A site made of exposed β-strand, helix and loop poses a mixed chemical problem. A binder must satisfy backbone and side-chain polar groups that would otherwise bond to water, while also fitting the nonpolar surface between them. Here the site belongs to a MIP18 family-like domain-containing protein from the Patescibacteria group, and the binder is a nanobody. The structures are computed, and all effects on binding are likewise predicted, not measured.

Target sequence: MEKKHTLMTKEKVMELLHEILDPELHVSIVDLGLIYDVSISPTQTPEGLRDHIHILMTLTTPGCPLAAMFDRMVKDAFKDIPEIDSDRDITIELTFDPPWIIDMMNPETRAHLGL

Starting nanobody: QVQLVESGGALVQPGGSLRLSCAASGFTFSSRAMRWYRQAPGKEREWVAAISTGSGYTTYEDSVKGRFTISRDDARNTVYLQMNSLKPEDTAVYYCAASETSIIVSSPDYDDADHWGQGTQVTVSS

The predicted pose of the binder on its target:
Amino acid sequence: MEKKHTLMTKEKVMELLHEILDPELHVSIVDLGLIYDVSISPTQTPEGLRDHIHILMTLTTPGCPLAAMFDRMVKDAFKDIPEIDSDRDITIELTFDPPWIIDMMNPETRAHLGL
Amino acid sequence: QVQLVESGGALVQPGGSLRLSCAASGFTFSSRAMRWYRQAPGKEREWVAAISTGSGYTTYEDSVKGRFTISRDDARNTVYLQMNSLKPEDTAVYYCAASETSIIVSSPDYDDADHWGQGTQVTVSS
Repeated sequence: MEKKHTLMTKEKVMELLHEILDPELHVSIVDLGLIYDVSISPTQTPEGLRDHIHILMTLTTPGCPLAAMFDRMVKDAFKDIPEIDSDRDITIELTFDPPWIIDMMNPETRAHLGL
Repeated sequence: QVQLVESGGALVQPGGSLRLSCAASGFTFSSRAMRWYRQAPGKEREWVAAISTGSGYTTYEDSVKGRFTISRDDARNTVYLQMNSLKPEDTAVYYCAASETSIIVSSPDYDDADHWGQGTQVTVSS
């Protein structure tokens, strides 16, 4: 068994994303409810099968100037995983449908922020 | 100096096919999502298709899904738009654009393109 895509799971991706903190609120982007979906699919490349990670996410407001920063922060979360080339293997899709609402925030996090 | 040069626009009959090309220079092409837009006379510019970095994840505006295909060749710094089953409503100047980032945006109202080409005219005669 030489396939390595079984080592990258949705759960592992969410763990990595959970370490990313919103720079204004200092709260995990996962706890803010910014991650709508993660999917992992095998993709044929010249080097063989590789796992492609598609991350569907949003921002708390459309036009937030931090989008480029989140692109870098998400990609950097995978930098120590040798099977993943973040420039090739990761797609970040930004959506505002549905728009983010405060109820998407982790309830404990929301309470801690007084919201 | 960033440059995007579109080519391949032509007059075609309804039902015909056309392939547009966009040659890019002056930036790290492989690190940026690429997009096609179009602008018909008297209309606002509208998003048509986008392609991510790497494996080439693609997304399309609803009216072109199944008819248009965006692709990229990172070795040649070129993005393409294959247009099949062309309709008179597809008549427009088509623009290639580079995003500031590798992020794909599926909302037409969110525009993070920082560079545009001069456009290429596609005309579908009725």

Residues are numbered sequentially along each chain, not by an antibody scheme.

At the start, the nanobody's second binding loop, CDR2, meets target His52, His54, Thr91 and Glu93. Its third, CDR3, runs from the helix bearing target Asp71 along the strand bearing target Ile92 and Leu94. Each round modifies the best design so far, called the baseline.

## Round 1: Ser52Asn

The CDR2 replacement Ser52Asn is expected to hurt binding. Serine hydrogen-bonds to target Thr91, whereas the variant cannot be placed reliably on the target, so the cause remains uncertain. The starting design stays the baseline.

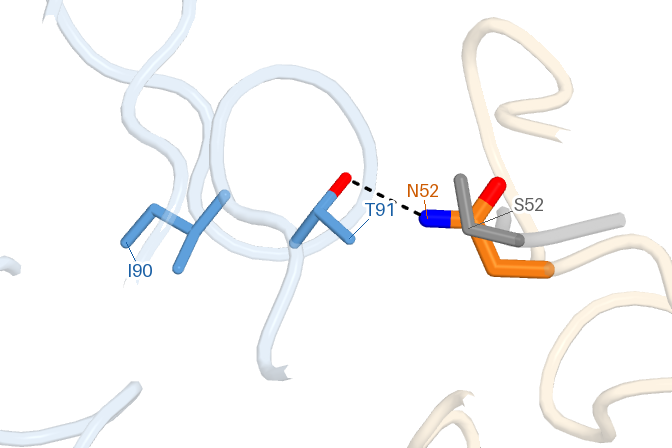
Ser52Asn is shown with the old side chain in gray, the new one in orange, and target Ile90 and Thr91 in blue. Each close-up shows one of several predicted models, with close polar atoms joined by dashes; only those that persist from model to model count as bonds in the text.

## Round 2: Positions 33, 55, 109 and 110

Together, Ala33Thr in CDR1, Ser55Gln in CDR2, and Asp109Arg and Tyr110Val in CDR3 are strongly favored by the calculation. Gln55 keeps serine's hydrogen bond and packing with target His52, and its longer side chain also reaches target Thr43. Binder Ser106 gains contact with target Thr95.

Positions 33 and 109 make no persistent target contact before or after. Val110 gives up tyrosine's contacts with target Gly63, Leu94 and Phe96, which appear dispensable in this combination. No single replacement can take the credit, and all four enter the baseline.

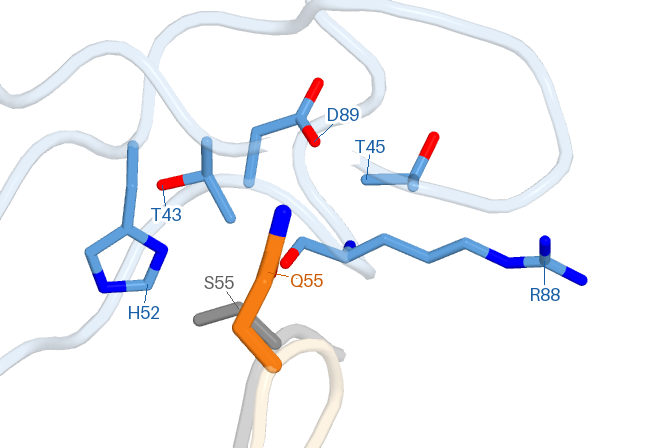
Ser55Gln is shown with target Thr43, Thr45, His52, Arg88 and Asp89.

## Round 3: Ile103Met

Ile103Met in CDR3 leaves predicted binding essentially unchanged. Isoleucine rests against target Ala67, Asp71 and Ile92, between helix and strand. Flexible methionine keeps these neighbors and adds target Phe70 and Leu94, but binder Tyr57 loses its hydrogen bond to target Glu93. The gain and loss may offset each other, and the baseline keeps isoleucine.

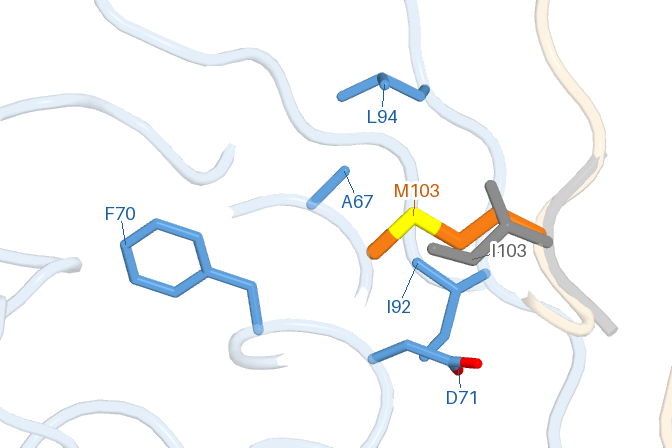
Ile103Met appears among target Ala67, Phe70, Asp71, Ile92 and Leu94.

## Round 4: Gly54Leu

Gly54Leu in CDR2 is disfavored by the calculation. Glycine only grazes target Arg88, while leucine lies against both Arg88 and His52 of the target. The added contact does not explain the result. Perhaps the loop needs glycine's backbone freedom, or these polar neighbors suit a hydrocarbon poorly. Glycine stays.

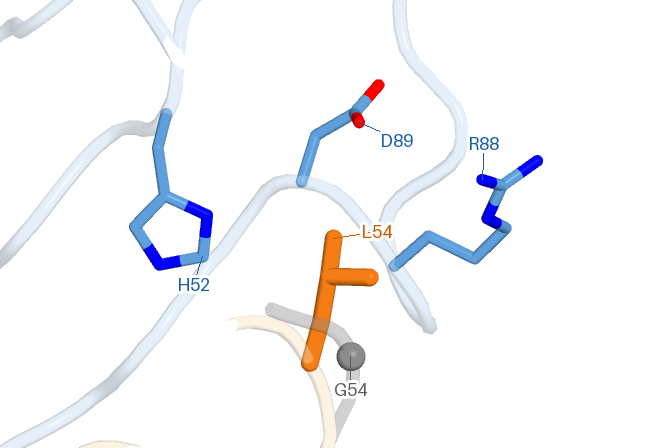
Gly54Leu is drawn beside target His52, Arg88 and Asp89.

## Round 5: Ser102Trp

Ser102Trp in CDR3 is expected to hurt considerably. The serine hydrogen-bonds to Lys75 on the target helix, and with tryptophan no dependable binding arrangement emerges. The large indole ring probably cannot fit where a small hydroxyl serves, and the replacement is dropped.

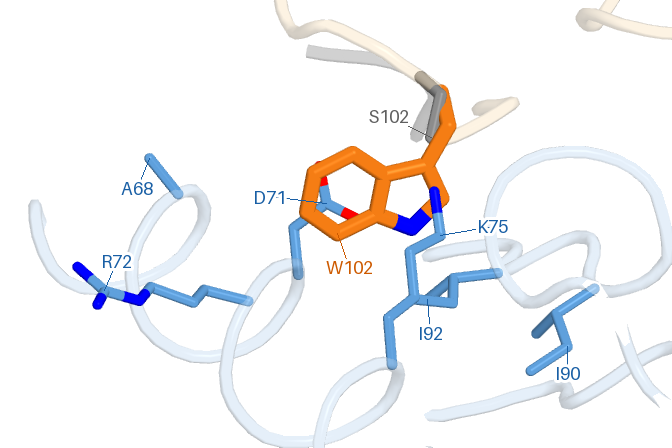
Ser102Trp is overlaid on the baseline pose near target Ala68, Asp71, Arg72 and Lys75.

## Round 6: Ser52Pro

In CDR2, Ser52Pro is disfavored by the calculation. Serine in this baseline makes only glancing contact with target Thr91, as does proline, so the contacts offer no explanation. Proline's ring and missing amide hydrogen may disturb the loop backbone. The baseline is unchanged.

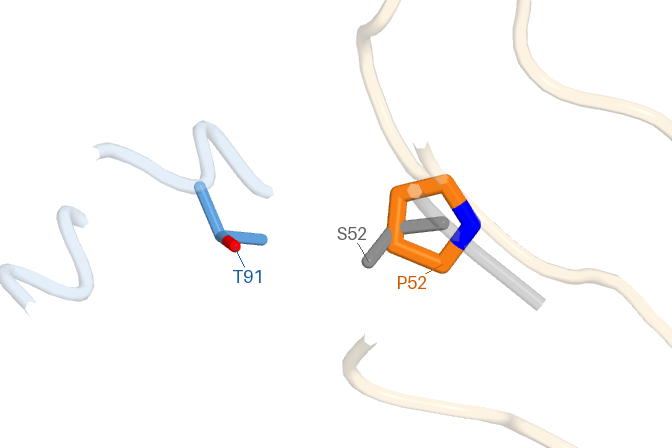
Ser52Pro is shown next to target Thr91.

## Round 7: Ile104Tyr

Ile104Tyr in CDR3 gives a variant that the calculation strongly disfavors. The backbone of Ile104 hydrogen-bonds to the backbones of target Ile92 and Leu94, as in a β-sheet, while its side chain lies against target Glu93. The variant has no well-defined position on the target. Isoleucine's β-branched shape suits an extended strand, and a bulky ring may upset that pairing. Isoleucine is retained.

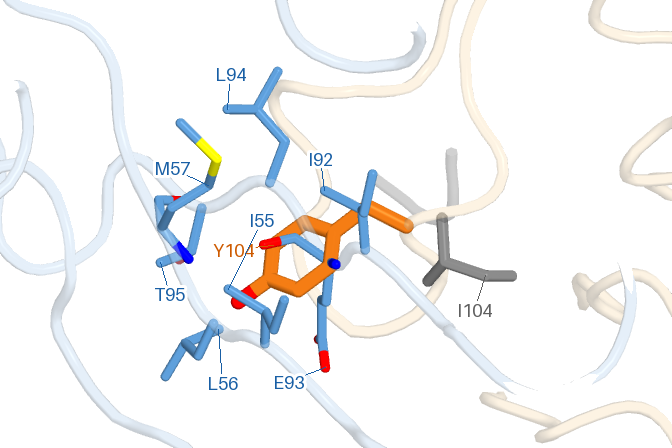
Ile104Tyr is superimposed on the baseline pose with target residues including Ile92, Glu93, Leu94 and Thr95.

## Round 8: Tyr57Asn

Tyr57Asn in CDR2 is expected to hurt. Tyrosine covers target His54 and Thr91 and hydrogen-bonds to target Glu93. Asparagine contacts only Thr91, although it forms a hydrogen bond there. That bond apparently cannot make up for the ring's breadth and reach, so tyrosine stays.

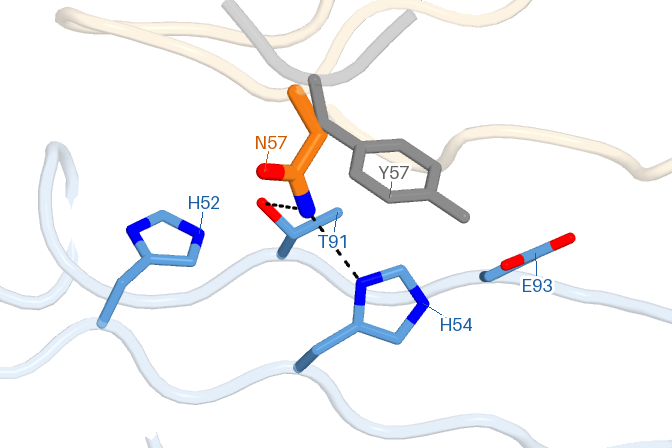
Tyr57Asn is drawn with target His52, His54, Thr91 and Glu93.

## Round 9: Ser52Asn

Made on the current baseline, Ser52Asn is expected to help greatly. Where serine only brushes target Thr91, asparagine forms a hydrogen bond. Nearby in CDR2, Gln55 gains packing against target Asp87 and Arg88 and a hydrogen bond to the backbone of target Ile90, although binder Tyr57 loses its bond to target Glu93.

The same replacement is disfavored in round 1, so its value depends on the surrounding sequence. A plausible reading is that Asn52 helps position Gln55, which the starting design lacks. Asn52 joins the baseline.

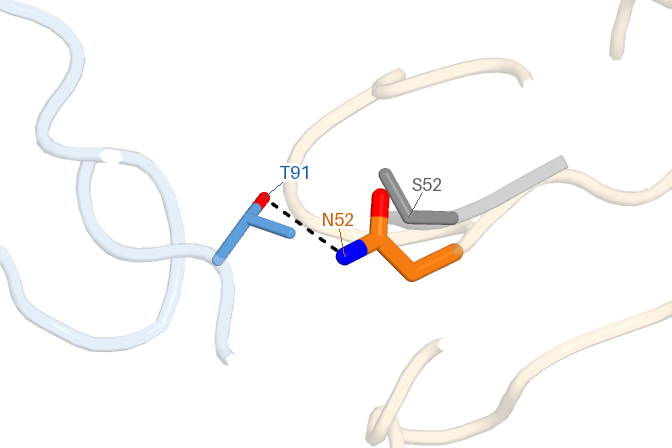
Ser52Asn is shown beside target Thr91.

## Round 10: Ile103Arg

Ile103Arg in CDR3 is heavily disfavored by the calculation. Isoleucine fits among target Ala67, Asp71 and Ile92, but the arginine variant yields no trustworthy complex. Since methionine is tolerated, the likely difficulty is placing a large charged group in mostly nonpolar surroundings, despite the nearby aspartate. Isoleucine remains.

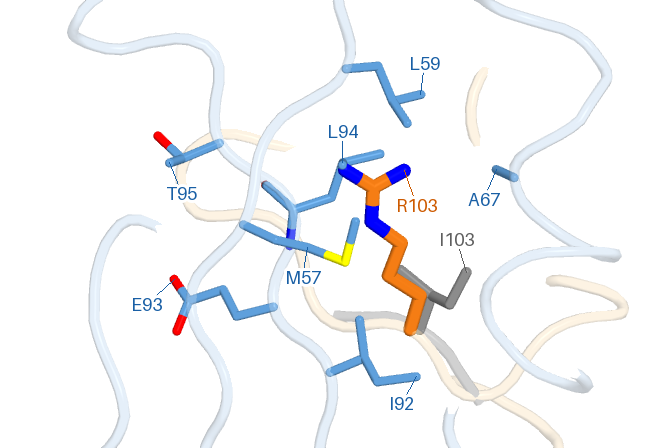
Ile103Arg is overlaid on the baseline pose near target Met57, Leu59, Ala67, Ile92 and Leu94.

## Round 11: Gln55Ser

Gln55Ser, which restores the starting residue in CDR2, is expected to hurt badly. Glutamine touches target His52, Asp87 and Arg88 and bonds to the backbone of target Ile90, while serine bonds only to target Thr91. Binder Thr53 gains a hydrogen bond to the backbone of target Asp87, but binder Tyr57 loses one to target His54.

This round isolates one replacement from round 2 and suggests that glutamine's reach matters, at least alongside Asn52. Gln55 is kept.

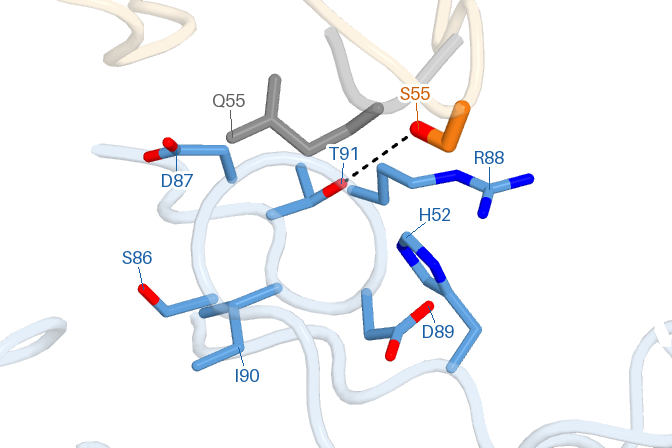
Gln55Ser appears with target His52 and the stretch from Ser86 to Thr91.

## Round 12: Positions 52, 54, 55 and 102

The combination of Asn52Arg, Gly54Leu and Gln55Tyr in CDR2 with Ser102Arg in CDR3 is strongly disfavored by the calculation. In the baseline, Asn52, Gln55 and Ser102 hydrogen-bond to target Thr91, Ile90 and Lys75, respectively. The variant finds no reliable placement. Every replacement adds bulk, so crowding is plausible, but the blame cannot be divided. None is carried forward.

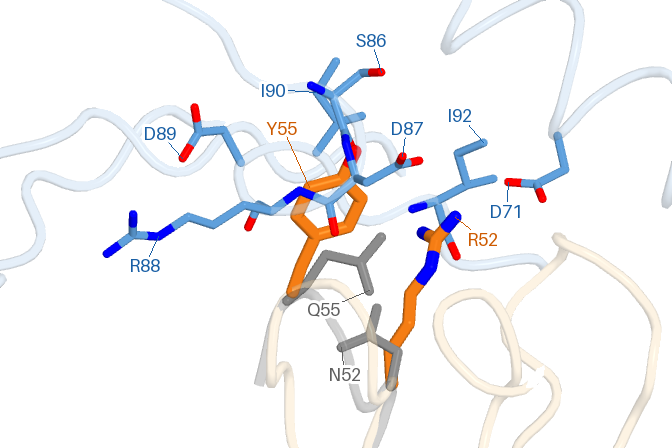
Gln55Tyr and Asn52Arg are superimposed on the baseline pose near target Ser86 through Ile90.

## Round 13: Ser106Arg

Ser106Arg in CDR3 is expected to hurt substantially. Serine hydrogen-bonds to target Glu93, pairs its backbone with target Leu94 and touches target Thr95. Arginine keeps the latter two contacts, forms a salt bridge with Glu93, and lies against both that glutamate and target Leu56.

These contacts do not account for the loss. Immobilizing a long side chain and stripping water from its charge may cost more than the salt bridge returns. Serine stays.

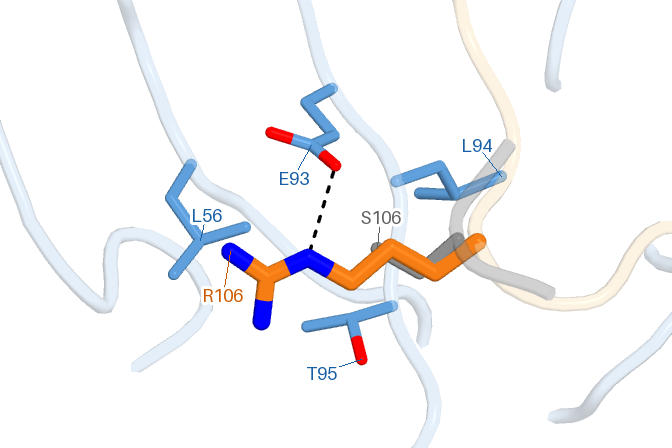
Ser106Arg is drawn with target Leu56, Glu93, Leu94 and Thr95.

## Round 14: Positions 54, 103, 104 and 106

When Gly54Arg in CDR2 is combined with Ile103Asp, Ile104Pro and Ser106Phe in CDR3, the calculation heavily disfavors the result. No credible complex emerges, so explanations rest on the baseline contacts. Proline at 104 lacks the amide hydrogen used in pairing with the target strand, and aspartate at 103 would bring a like charge near target Asp71. Either could contribute, as could the added bulk at 54 and 106. The baseline stands.

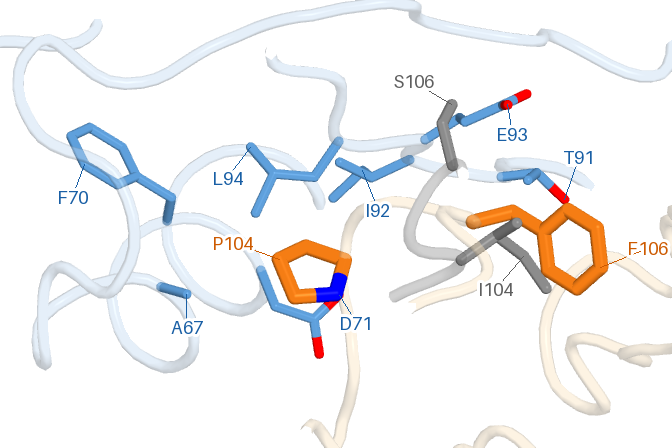
Ser106Phe and Ile104Pro are overlaid on the baseline pose with target residues including Thr91 through Leu94.

## Round 15: Positions 55, 103, 105 and 106

Gln55Ser in CDR2, together with Ile103Val, Val105Pro and Ser106Ala in CDR3, is expected to hurt severely. The variant's position on the target is unresolved. Gln55Ser is already strongly disfavored alone, so the other effects are uncertain. Valine offers less packing surface at 103, and alanine has no hydroxyl for target Glu93. Val105 only skims target Leu94, but proline there could distort the strand pairing on either side. All four are discarded.

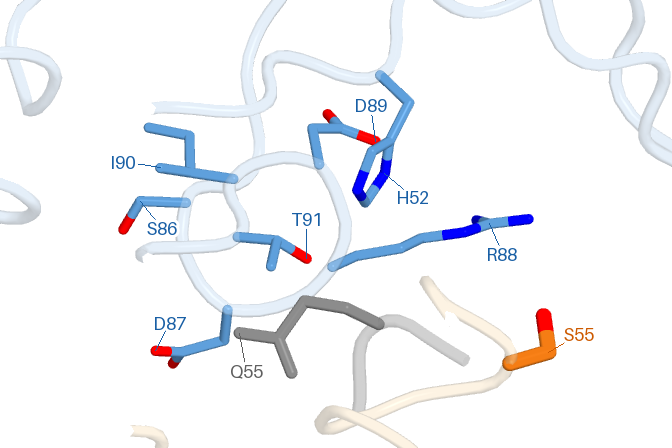
Gln55Ser is superimposed on the baseline pose beside target His52 and Ser86 through Thr91.

## Round 16: Asn52Gln

Asn52Gln in CDR2 is strongly disfavored by the calculation. Both amides hydrogen-bond to target Thr91, and binder Ser106 even gains packing with target Glu93 and a bond to target Thr95. However, binder Gln55 loses its contact with target Asp87 and its bond to target Ile90, while binder Tyr57 loses its bond to target His54. One extra methylene appears enough to unsettle the neighboring residues. Asparagine is retained.

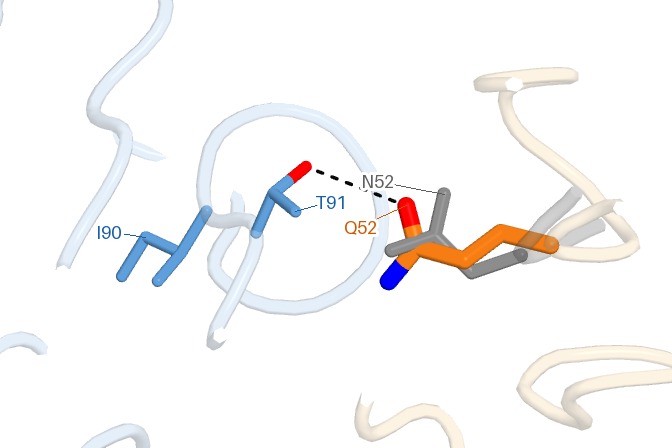
Asn52Gln is shown with target Ile90 and Thr91.

## Round 17: Positions 52, 57, 104 and 106

Asn52Pro and Tyr57His in CDR2, with Ile104Leu and Ser106Phe in CDR3, are together expected to hurt greatly. The variant cannot be placed with confidence. It removes the side chains that bond to target Thr91 and Glu93, shrinks the ring beside target His54 and gives up β-branching at 104. These effects cannot be separated, and the baseline is unchanged.

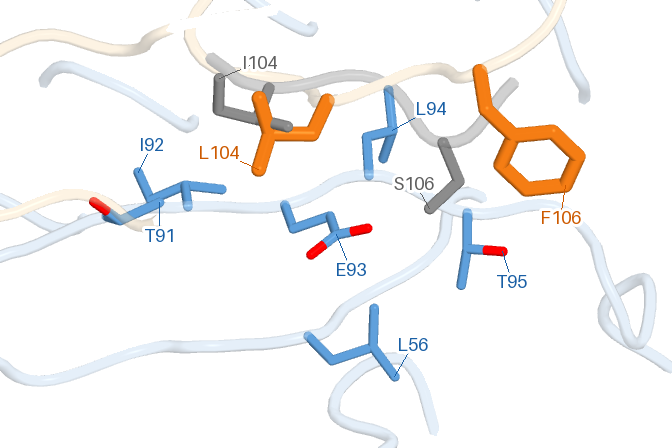
Ile104Leu and Ser106Phe are overlaid on the baseline pose near target Leu56 and Thr91 through Thr95.

## The resulting design

The best design is the baseline established in round 9, carrying Ala33Thr, Ser52Asn, Ser55Gln, Asp109Arg and Tyr110Val. The calculation favors it far above the start and models its interface with confidence.

Final nanobody: QVQLVESGGALVQPGGSLRLSCAASGFTFSSRTMRWYRQAPGKEREWVAAINTGQGYTTYEDSVKGRFTISRDDARNTVYLQMNSLKPEDTAVYYCAASETSIIVSSPRVDDADHWGQGTQVTVSS

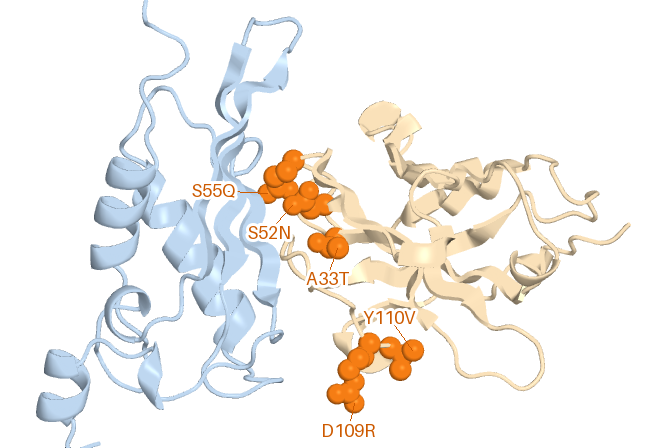
The whole complex is shown with the target in pale blue, the binder in pale orange, and side chains that differ from the start as orange spheres.

Against this target, the predictions favor a CDR3 that extends the target's sheet, with the backbone at binder positions 104 and 106 pairing along target Ile92 and Leu94. Isoleucine suits 104, and a nonpolar isoleucine or methionine at 103 fits between helix and strand. Binder Thr101 rests on the helix, while small serines at 102 and 106 supply hydrogen bonds to target Lys75 and Glu93.

In CDR2, the predictions favor a matched pair of amides, with Asn52 bonding to target Thr91 and the longer Gln55 reaching the backbone of target Ile90. They also prefer glycine at binder position 54 and a tyrosine ring at 57, over target His54 and Thr91.

They disfavor arginine at binder position 103, the bulky replacements tried at 54, 102, 104 and 106, and either lengthening Asn52 or shortening Gln55. Proline in the paired strand also looks risky, though it appears only in combinations. Added contacts alone do not ensure better predicted binding, so each side chain is best judged together with its effect on its neighbors.